# An antibody Fv against the small subunit of exodeoxyribonuclease 7

The target is the small subunit of exodeoxyribonuclease 7, a bacterial enzyme that degrades single-stranded DNA.

Target sequence: MTKKPQRYIDAINEIEQIITEIENNELDVDDLTEKIRRASELLKFCKTKLRATEEEIQKIISDFEEDS

The binder is an antibody Fv with one heavy and one light variable domain.

Starting sequences: VH: EVQLVESGAEVKKPGASVKVSCKASGYTFDDYSMHWVRQAPGQRLEWMGWIIPFIGLAKYSQKFQDRVTITRDTSASTAYMELSSLRSEDTAIYYCARGGPLDSSDPSSIFFFYLAYWGQGTLVTVSS VL: QSALTQPASVSGSPGQSITISCTGTSSDFRYGGYVSWFQQHPGKAPKLMLYDVSKRPSGVSSRFSGSKSGNTASLTISGLQAEDEADYYCSSQPKISSFVFGGGTKLTVL

The predicted pose of the binder on its target:
Amino acid sequence: MTKKPQRYIDAINEIEQIITEIENNELDVDDLTEKIRRASELLKFCKTKLRATEEEIQKIISDFEEDS
Amino acid sequence: EVQLVESGAEVKKPGASVKVSCKASGYTFDDYSMHWVRQAPGQRLEWMGWIIPFIGLAKYSQKFQDRVTITRDTSASTAYMELSSLRSEDTAIYYCARGGPLDSSDPSSIFFFYLAYWGQGTLVTVSS
Amino acid sequence: QSALTQPASVSGSPGQSITISCTGTSSDFRYGGYVSWFQQHPGKAPKLMLYDVSKRPSGVSSRFSGSKSGNTASLTISGLQAEDEADYYCSSQPKISSFVFGGGTKLTVL
């Protein structure tokens, strides 16, 4: 079961994983569609995080630094 | 009106590098992928790679991955393509082209895209 | 890198219909519906005429239609006009980092 990402960097890493999986494997249409749908959700998450208020942006930066 | 305006023609010697710019206007730069395609004289179109400008992620065709770098400057709404170690066979017109929307209304367009808007092309000539 | 096969040239008279074929391998068309067609006049950038096999962008005449059967995609131009004289390229996208063009077809309107 795939969790919603909490951090921007985790979402970016999952997007790169999805691209790698699509590039390196012969997916059937259903698997491909699921991977594309997941990547779309992750891109929306990234956009929401970057458009947050100044305080939300500071929280994203603090969360990123805390996890690294 | 969507416009892609590329930098001017370049003349280079073998072994040099070239960096072509593509300034976008008439739309939100971060909302669409950007692609680079070249065409040698009398030859077919060749896709070189693309970038998701919003996150700065670029991917390249296998043919060019060792020599091409695609970047962007979001504040200037500009994409760049740099090709290194130039050879005479790199003489071509280099186009930028806007890909599909990165919004989820048609999620397949994120990775499987159509090239609806093109720059005017930049001629790069590589000669001794 | 594979290339899609197109006839080198086709010709037709004004008012007629013509069809340009675009043939690849099953690998070239693995995801099926990601076929585009481009028109290119001399000295100009390519113009997208069709995407997703048969969809027309805004501003493209309904005289341009597309289809695909097996590993062959087709562009049909009905009511041929002088300004249709150009080079036509098909494309497919078998992978995210693999966008393959055909060799091009020169359309002459006689």

The site spans two helical stretches, Tyr8 to Glu23 and Val29 to Leu50, and the loop between them. Nonpolar residues such as Ile19, Ile22, Leu32, Ile36, Ala39 and Leu43 lie among polar ones, with glutamates at 16, 23 and 26 and lysines at 44 and 47.

Binder residues carry the prefix H: (heavy) or L: (light), and target residues carry none. Numbering is sequential along each chain and follows no antibody scheme. Each mutant is made from the best design so far, called the baseline, and compared with it. Nothing here is measured in a laboratory: structures and outcomes alike are computed.

## 1. H:p.Phe111Asn

By the model's reckoning, the H:p.Phe111Asn mutant is a far weaker binder than the baseline. The original phenylalanine, in CDR-H3, rests against Ile19 and Ala39, bridging the two helical stretches. The mutant cannot be placed on the target reliably, so its contacts are unknown. A small, polar amide is probably a poor substitute for a ring on this nonpolar surface, and the phenylalanine stays.

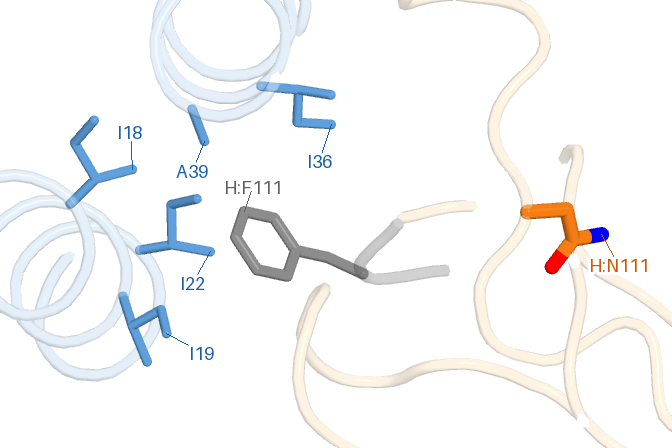
H:p.Phe111Asn laid onto the earlier pose near Ile19, Ile22, Ile36 and Ala39, with the old side chain gray, the new one orange and target residues blue. Throughout, dashed lines are the polar contacts of just the one model drawn; the text goes by what most predictions agree on, which may be fewer bonds.

## 2. L:p.Arg30Thr and L:p.Ile96Trp

The mutant with L:p.Arg30Thr and L:p.Ile96Trp is set against the baseline, and its predicted binding is greatly inferior. L:Arg30 in CDR-L1 only grazes Glu26, whereas L:Ile96 in CDR-L3 lies against Ile19 and Ile22 and hydrogen-bonds to Glu23 through its backbone. No dependable complex emerges. The bulky indole may not fit, or the arginine's charge may be missed, but the two effects cannot be separated. Neither replacement is kept.

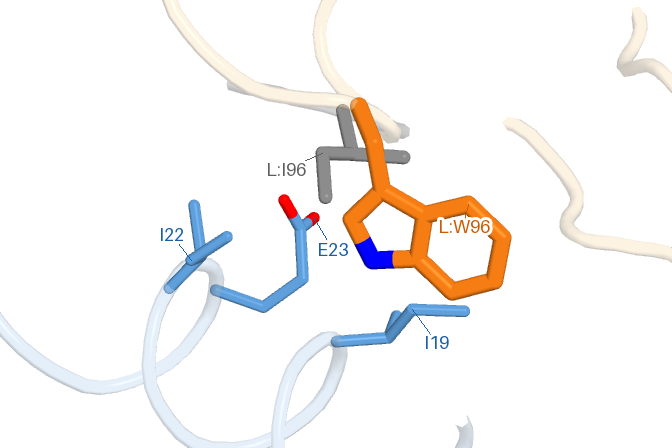
L:p.Ile96Trp laid onto the earlier pose beside Ile19, Ile22 and Glu23.

## 3. H:p.Phe54Gln and L:p.Lys95His

The binder with H:p.Phe54Gln and L:p.Lys95His should bind the target much less avidly than the baseline, according to the model. H:Phe54 in CDR-H2 covers Cys46 and Lys47, while L:Lys95 in CDR-L3 lies along Glu23 and hydrogen-bonds to its backbone. The mutant's position on the target is uncertain. Glutamine offers less nonpolar surface, and histidine lacks lysine's reach and steady charge, so either could be responsible. Both are discarded.

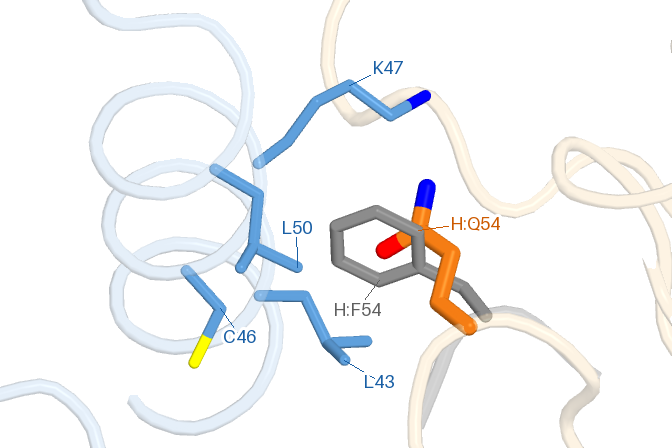
H:p.Phe54Gln laid onto the earlier pose near Leu43, Cys46, Lys47 and Leu50.

## 4. H:p.Ser108Tyr and H:p.Ala116Asp

Following H:p.Ser108Tyr and H:p.Ala116Asp, both in CDR-H3, the complex shows improved predicted binding. Where the serine hardly reaches Ile36, the tyrosine spreads over Leu32, Thr33 and Ile36 and hydrogen-bonds to Thr33, including its backbone. A ring bearing a hydroxyl plausibly suits this mixed surface. Position 116 makes no lasting contact before or after, although an indirect contribution remains possible.

Elsewhere, H:Ile55 gains Leu43 and H:Leu102 gains Leu43 and Lys44, while H:Ile110 leaves Ser40 and L:Ile96 leaves Ile19. Both replacements enter the baseline.

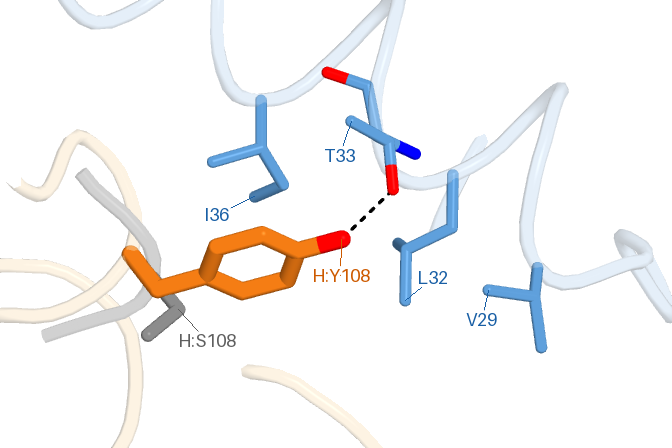
H:p.Ser108Tyr with Val29, Leu32, Thr33 and Ile36.

## 5. H:p.Tyr108Gly

Versus the baseline, the H:p.Tyr108Gly mutant is predicted to be the weaker binder. Glycine keeps none of the tyrosine's contacts with Leu32, Thr33 and Ile36, and the recently gained contacts of H:Ile55 and H:Leu102 also disappear. Because H:Asp116 is still present, this result supports a contribution from the tyrosine itself, though glycine may also loosen the loop. The tyrosine is retained.

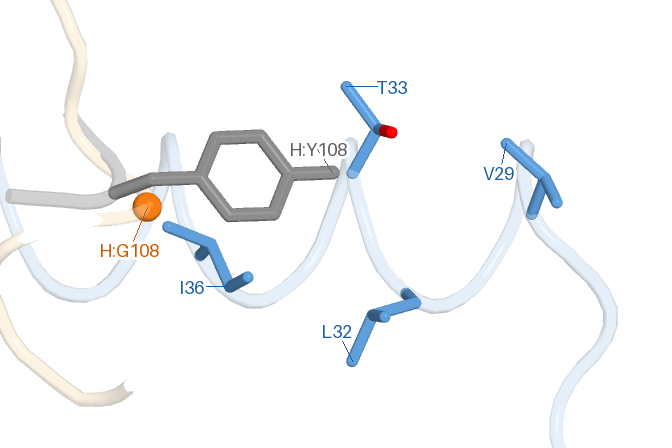
H:p.Tyr108Gly with Val29, Leu32, Thr33 and Ile36.

## 6. L:p.Ser97Thr

In comparison to the baseline, the binder carrying L:p.Ser97Thr shows essentially no change in computed affinity. This CDR-L3 residue keeps its backbone hydrogen bond to Glu23, and threonine adds further hydrogen bonding and packing with the same glutamate. L:Tyr31 also reaches Leu27, and L:Ile96 regains Ile19. These extra contacts bring no evident benefit, so either small hydroxyl residue seems adequate. Serine stays.

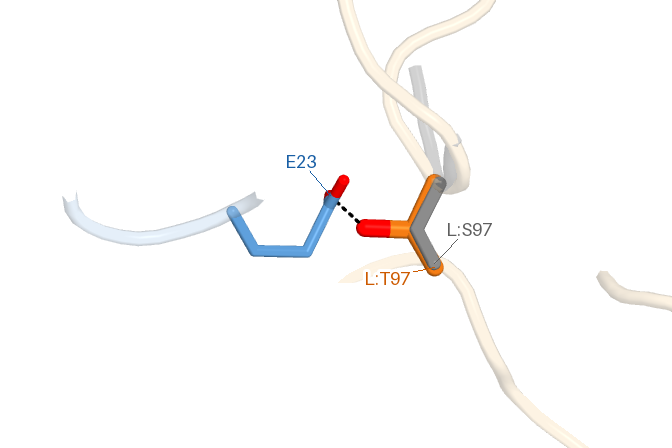
L:p.Ser97Thr beside Glu23.

## 7. H:p.Leu102Ile and L:p.Ser97Gly

By the model's reckoning, the mutant combining H:p.Leu102Ile and L:p.Ser97Gly is a weaker binder than the baseline. In CDR-H3, isoleucine keeps the leucine's contact with Leu43 but not with Lys44. In CDR-L3, glycine loses the backbone hydrogen bond and scarcely meets Glu23. Glycine has the same backbone groups as serine, so the lost bond may reflect a more mobile loop.

CDR-H2 contacts shift too, with H:Ile52 and H:Phe54 leaving Leu43 and H:Phe54 reaching Leu50. The decline cannot be assigned to either replacement, and the pair is dropped.

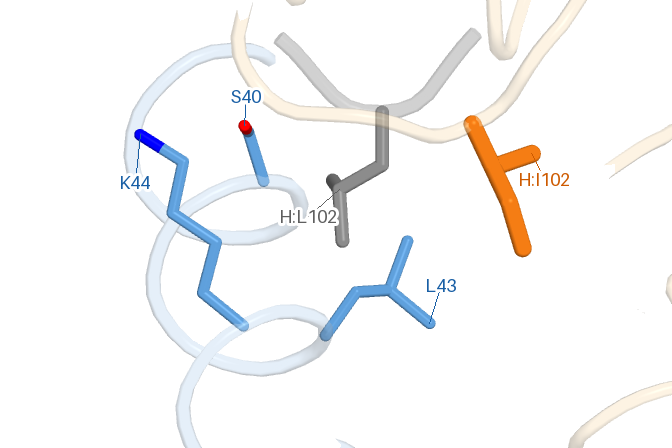
H:p.Leu102Ile with Ser40, Leu43 and Lys44.

## 8. H:p.Phe112Leu and L:p.Ser97Gly

The mutant with H:p.Phe112Leu and L:p.Ser97Gly is set against the baseline, and its modelled binding is inferior. The CDR-H3 phenylalanine lies on Leu32 and Ile36, but the smaller leucine holds neither. L:Gly97 again loses the bond to Glu23, and the salt bridge from H:Lys59 to Glu16 opens. The recurrence casts suspicion on the glycine, yet the lost aromatic packing could matter as much. The baseline stands.

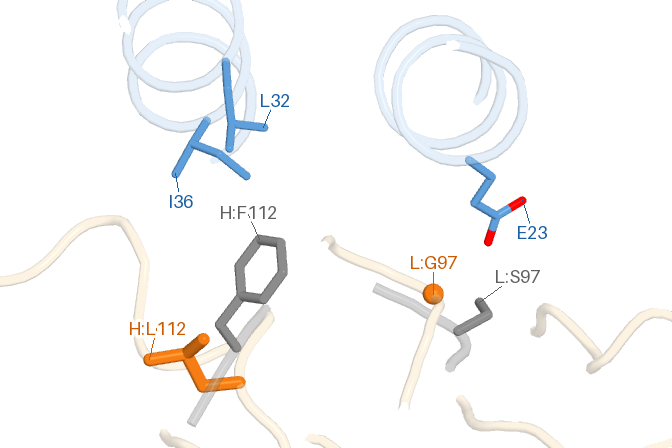
H:p.Phe112Leu and L:p.Ser97Gly with Glu23, Leu32 and Ile36.

## 9. H:p.Tyr108Glu

The binder with H:p.Tyr108Glu is expected to bind the target less avidly than the baseline. Glutamate only brushes Thr33 and Ile36, giving up the tyrosine's packing and hydrogen bonds, and neighbouring H:Pro107 loses Arg37. A carboxylate favors water and is probably ill suited to this largely nonpolar patch. The replacement is not adopted.

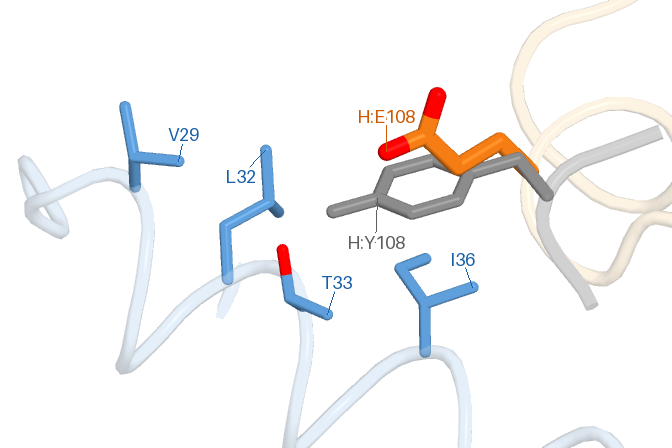
H:p.Tyr108Glu with Val29, Leu32, Thr33 and Ile36.

## 10. H:p.Ser104Asp

Following H:p.Ser104Asp, the complex shows practically unchanged predicted binding. The CDR-H3 serine touches Lys44, and the aspartate turns this contact into a salt bridge. The charges are complementary, but the cost of stripping water from them may cancel their attraction. The baseline keeps serine.

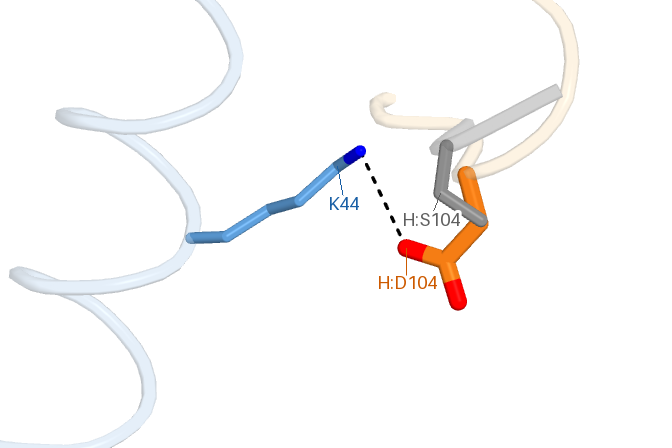
H:p.Ser104Asp beside Lys44.

## 11. H:p.Ile52Leu

Versus the baseline, the H:p.Ile52Leu mutant is predicted to be about an equally good binder. Both isomers sit against Leu43 from CDR-H2, which suggests that the exact branching matters little here. The salt bridge between H:Lys59 and Glu16 is lost without apparent penalty. Isoleucine remains.

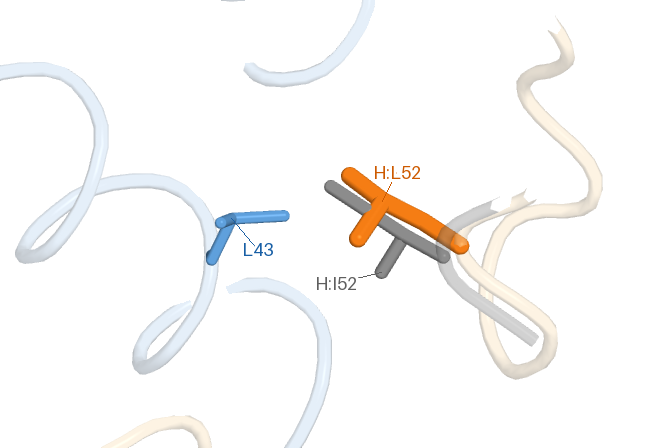
H:p.Ile52Leu beside Leu43.

## 12. H:p.Phe111Trp

In comparison to the baseline, the binder carrying H:p.Phe111Trp shows a gain in predicted affinity. In this baseline the phenylalanine contacts Ile36, Ala39 and Leu43. Tryptophan keeps these, extends to Ile19 and hydrogen-bonds to Ser40, although H:Tyr108 loses its bond to the Thr33 backbone.

The indole probably fills the space between the helices more fully while offering an NH group to a polar neighbour. Read alongside the asparagine mutant, this suggests that polarity is useful here when it comes with a large nonpolar surface. Tryptophan joins the baseline.

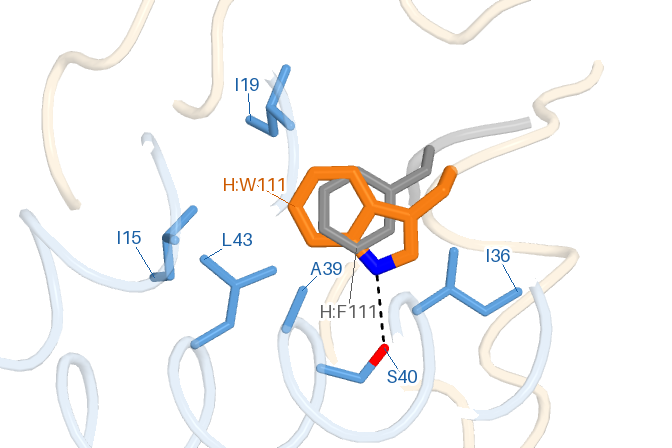
H:p.Phe111Trp among Ile19, Ile36, Ala39, Ser40 and Leu43.

## 13. H:p.Ile110Gln and L:p.Tyr31Val

By the model's reckoning, the mutant with H:p.Ile110Gln and L:p.Tyr31Val is a far weaker binder than the baseline. The CDR-H3 isoleucine only skims Ser40 and Leu43, whereas glutamine packs against Ser40 and hydrogen-bonds to it. In CDR-L1, valine hardly reaches Leu32, which the tyrosine covered, and H:Phe112 loses Leu32 as well. Uncovering that leucine is a plausible cause, but a cost from the polar glutamine cannot be excluded. Neither replacement is carried forward.

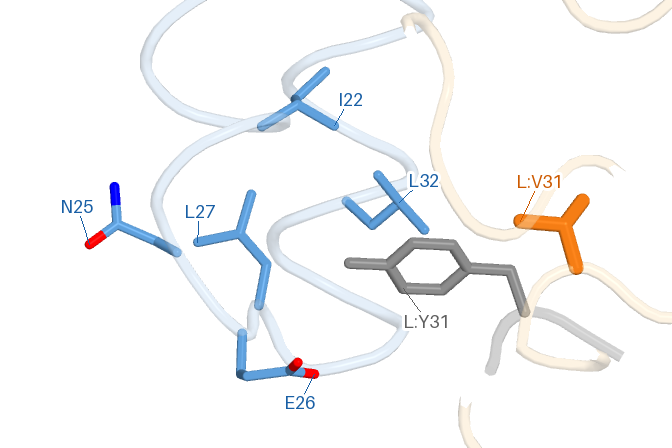
L:p.Tyr31Val with Ile22, Glu26, Leu27 and Leu32.

## 14. L:p.Phe99Tyr

The L:p.Phe99Tyr mutant is set against the baseline, and the two are indistinguishable in predicted binding. Neither ring makes a persistent target contact from this CDR-L3 position, so the added hydroxyl presumably has little to act on. H:Leu57 parts from Glu16 at no evident cost. Phenylalanine stays.

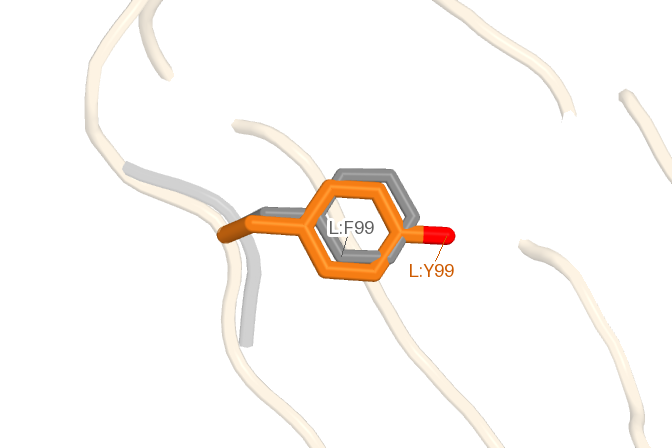
L:p.Phe99Tyr, with no target residue close enough to be drawn.

## 15. H:p.Tyr108Thr

The binder with H:p.Tyr108Thr should, in the model, bind the target about as avidly as the baseline. Threonine merely grazes Ile36, surrendering the packing on Leu32 and Thr33 and the hydrogen bond to Thr33. The contacts do not explain why this is tolerated when glycine and glutamate were not. H:Trp111, absent from those mutants, may reduce dependence on this position, or threonine may support the loop better. Tyrosine is kept, though it is not indispensable here.

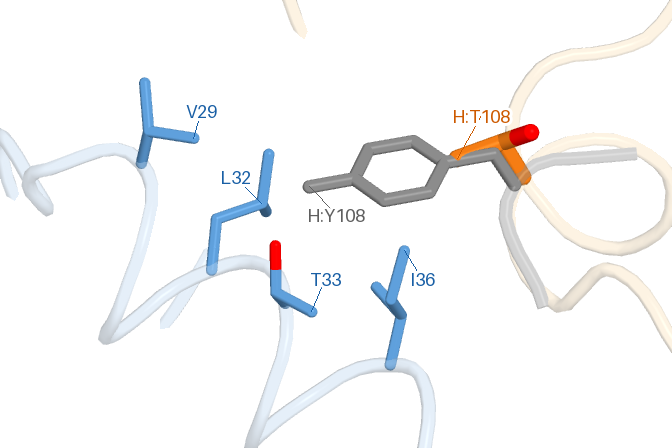
H:p.Tyr108Thr with Val29, Leu32, Thr33 and Ile36.

## 16. H:p.Phe54Val, H:p.Leu102Ile and L:p.Phe99Tyr

Following H:p.Phe54Val, H:p.Leu102Ile and L:p.Phe99Tyr, the complex shows roughly unchanged computed binding. Valine retains Lys47 but gives up the ring's contacts with Leu43 and Cys46. H:Ile102 meets Leu43, where the leucine in this baseline has no stable contact, and L:Tyr99 stays clear of the target. H:Phe112 loses Leu32, and H:Leu57 loses Glu16. Gains and losses may offset each other, and position 54 apparently does not require a ring. The set is not adopted.

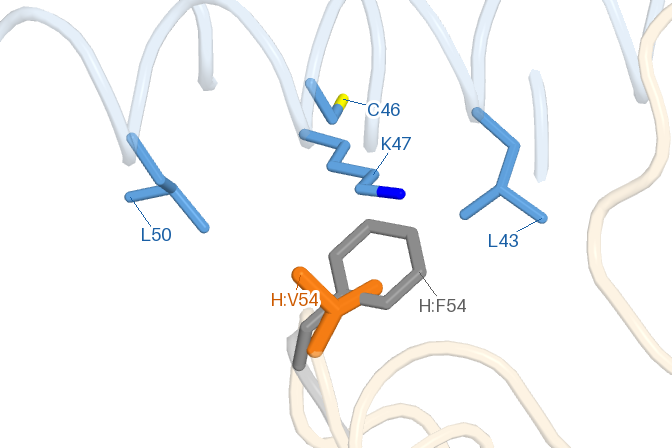
H:p.Phe54Val with Leu43, Cys46, Lys47 and Leu50.

## 17. H:p.Phe54Val, H:p.Leu102Ile and H:p.Phe113Thr

Versus the baseline, the mutant with H:p.Phe54Val, H:p.Leu102Ile and H:p.Phe113Thr is predicted to be the stronger binder. As before, H:Val54 keeps only Lys47 and H:Ile102 gains Leu43. Position 113 in CDR-H3 has no lasting target contact as either residue, but H:Tyr108 recovers its hydrogen bond to the Thr33 backbone.

Comparison with the preceding mutant points toward H:Thr113, perhaps acting through the shape of the loop. However, the two mutants also differ at L:99, and the threonine is never tested alone. All three replacements enter the baseline.

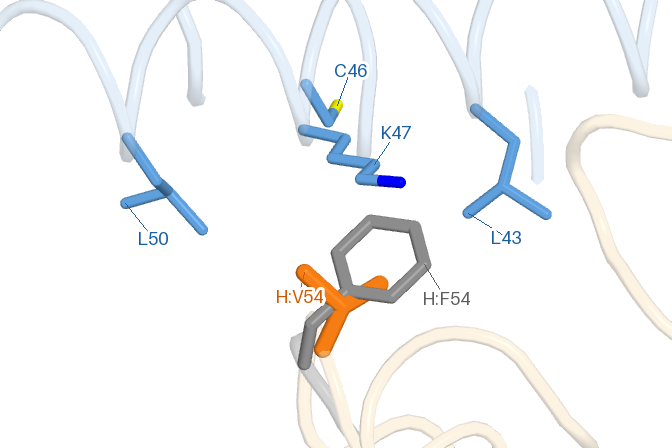
H:p.Phe54Val with Leu43, Cys46, Lys47 and Leu50.

## 18. L:p.Ile96Arg

In comparison to the baseline, the binder carrying L:p.Ile96Arg shows a large loss of predicted affinity. Isoleucine rests on Ile22 and bonds to Glu23 through its own backbone. Arginine leaves Ile22, lies along Glu23 and hydrogen-bonds to the target's backbone, without forming a salt bridge. H:Tyr108 loses Leu32 and its bond to the Thr33 backbone, and H:Lys59 separates from Glu16.

As the earlier tryptophan mutant also hinted, this position seems to suit a compact nonpolar side chain. Isoleucine is retained.

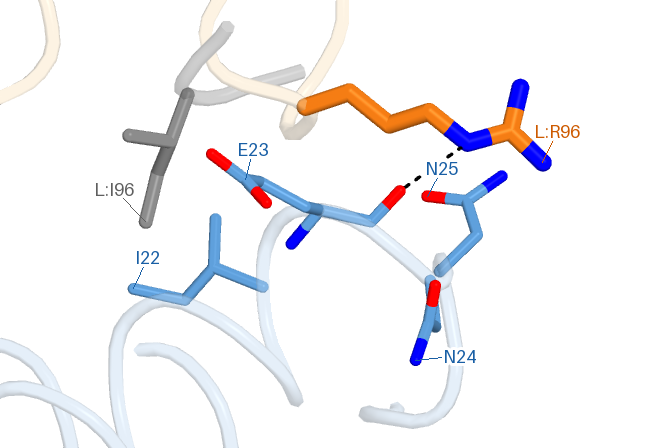
L:p.Ile96Arg near Ile22, Glu23, Asn24 and Asn25, with the old binder laid onto the new pose.

## The resulting design

The best design overall is mutant 17, which carries H:p.Phe54Val, H:p.Leu102Ile, H:p.Ser108Tyr, H:p.Phe111Trp, H:p.Phe113Thr and H:p.Ala116Asp. It is predicted to bind far better than the starting Fv, and its interface is modelled with confidence.

Final sequences: VH: EVQLVESGAEVKKPGASVKVSCKASGYTFDDYSMHWVRQAPGQRLEWMGWIIPVIGLAKYSQKFQDRVTITRDTSASTAYMELSSLRSEDTAIYYCARGGPIDSSDPYSIWFTYLDYWGQGTLVTVSS VL: QSALTQPASVSGSPGQSITISCTGTSSDFRYGGYVSWFQQHPGKAPKLMLYDVSKRPSGVSSRFSGSKSGNTASLTISGLQAEDEADYYCSSQPKISSFVFGGGTKLTVL

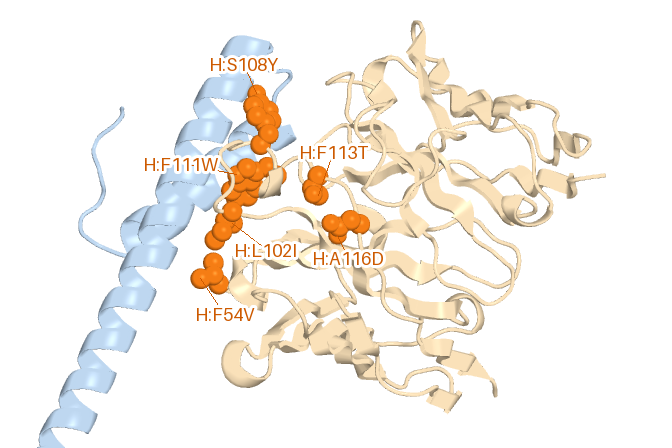
The whole final complex, with the target pale blue, the binder pale orange and side chains that differ from the start shown as orange spheres.

## What the target asks of a binder

The predictions favor broad nonpolar coverage of the helices, led by CDR-H3. The clearest preference is for a large aromatic at H:111, best met by tryptophan, which spans Ile19, Ile36, Ala39 and Leu43 and bonds to Ser40. Tyrosine at H:108 suits Leu32, Thr33 and Ile36, although threonine serves once the tryptophan is present. The rings of H:Phe112 and L:Tyr31 cover Leu32 and appear worth keeping, on evidence from paired replacements only. Aliphatic residues at H:52, H:55, H:102 and H:110 surround Leu43.

On the light chain, the model favors isoleucine at L:96 against Ile22, and serine or threonine at L:97 with its backbone bonded to Glu23, beside L:Lys95. Salt bridges from H:Asp31 and H:Asp103 to Lys47, and from H:Lys59 to Glu16, complete the interface, but adding one to Lys44 brings no predicted gain.

The predictions disfavor asparagine at H:111, glycine or glutamate at H:108, arginine at L:96 and, less certainly, tryptophan at L:96 and glycine at L:97. Above all, they argue against giving up nonpolar packing on this target in exchange for a polar contact.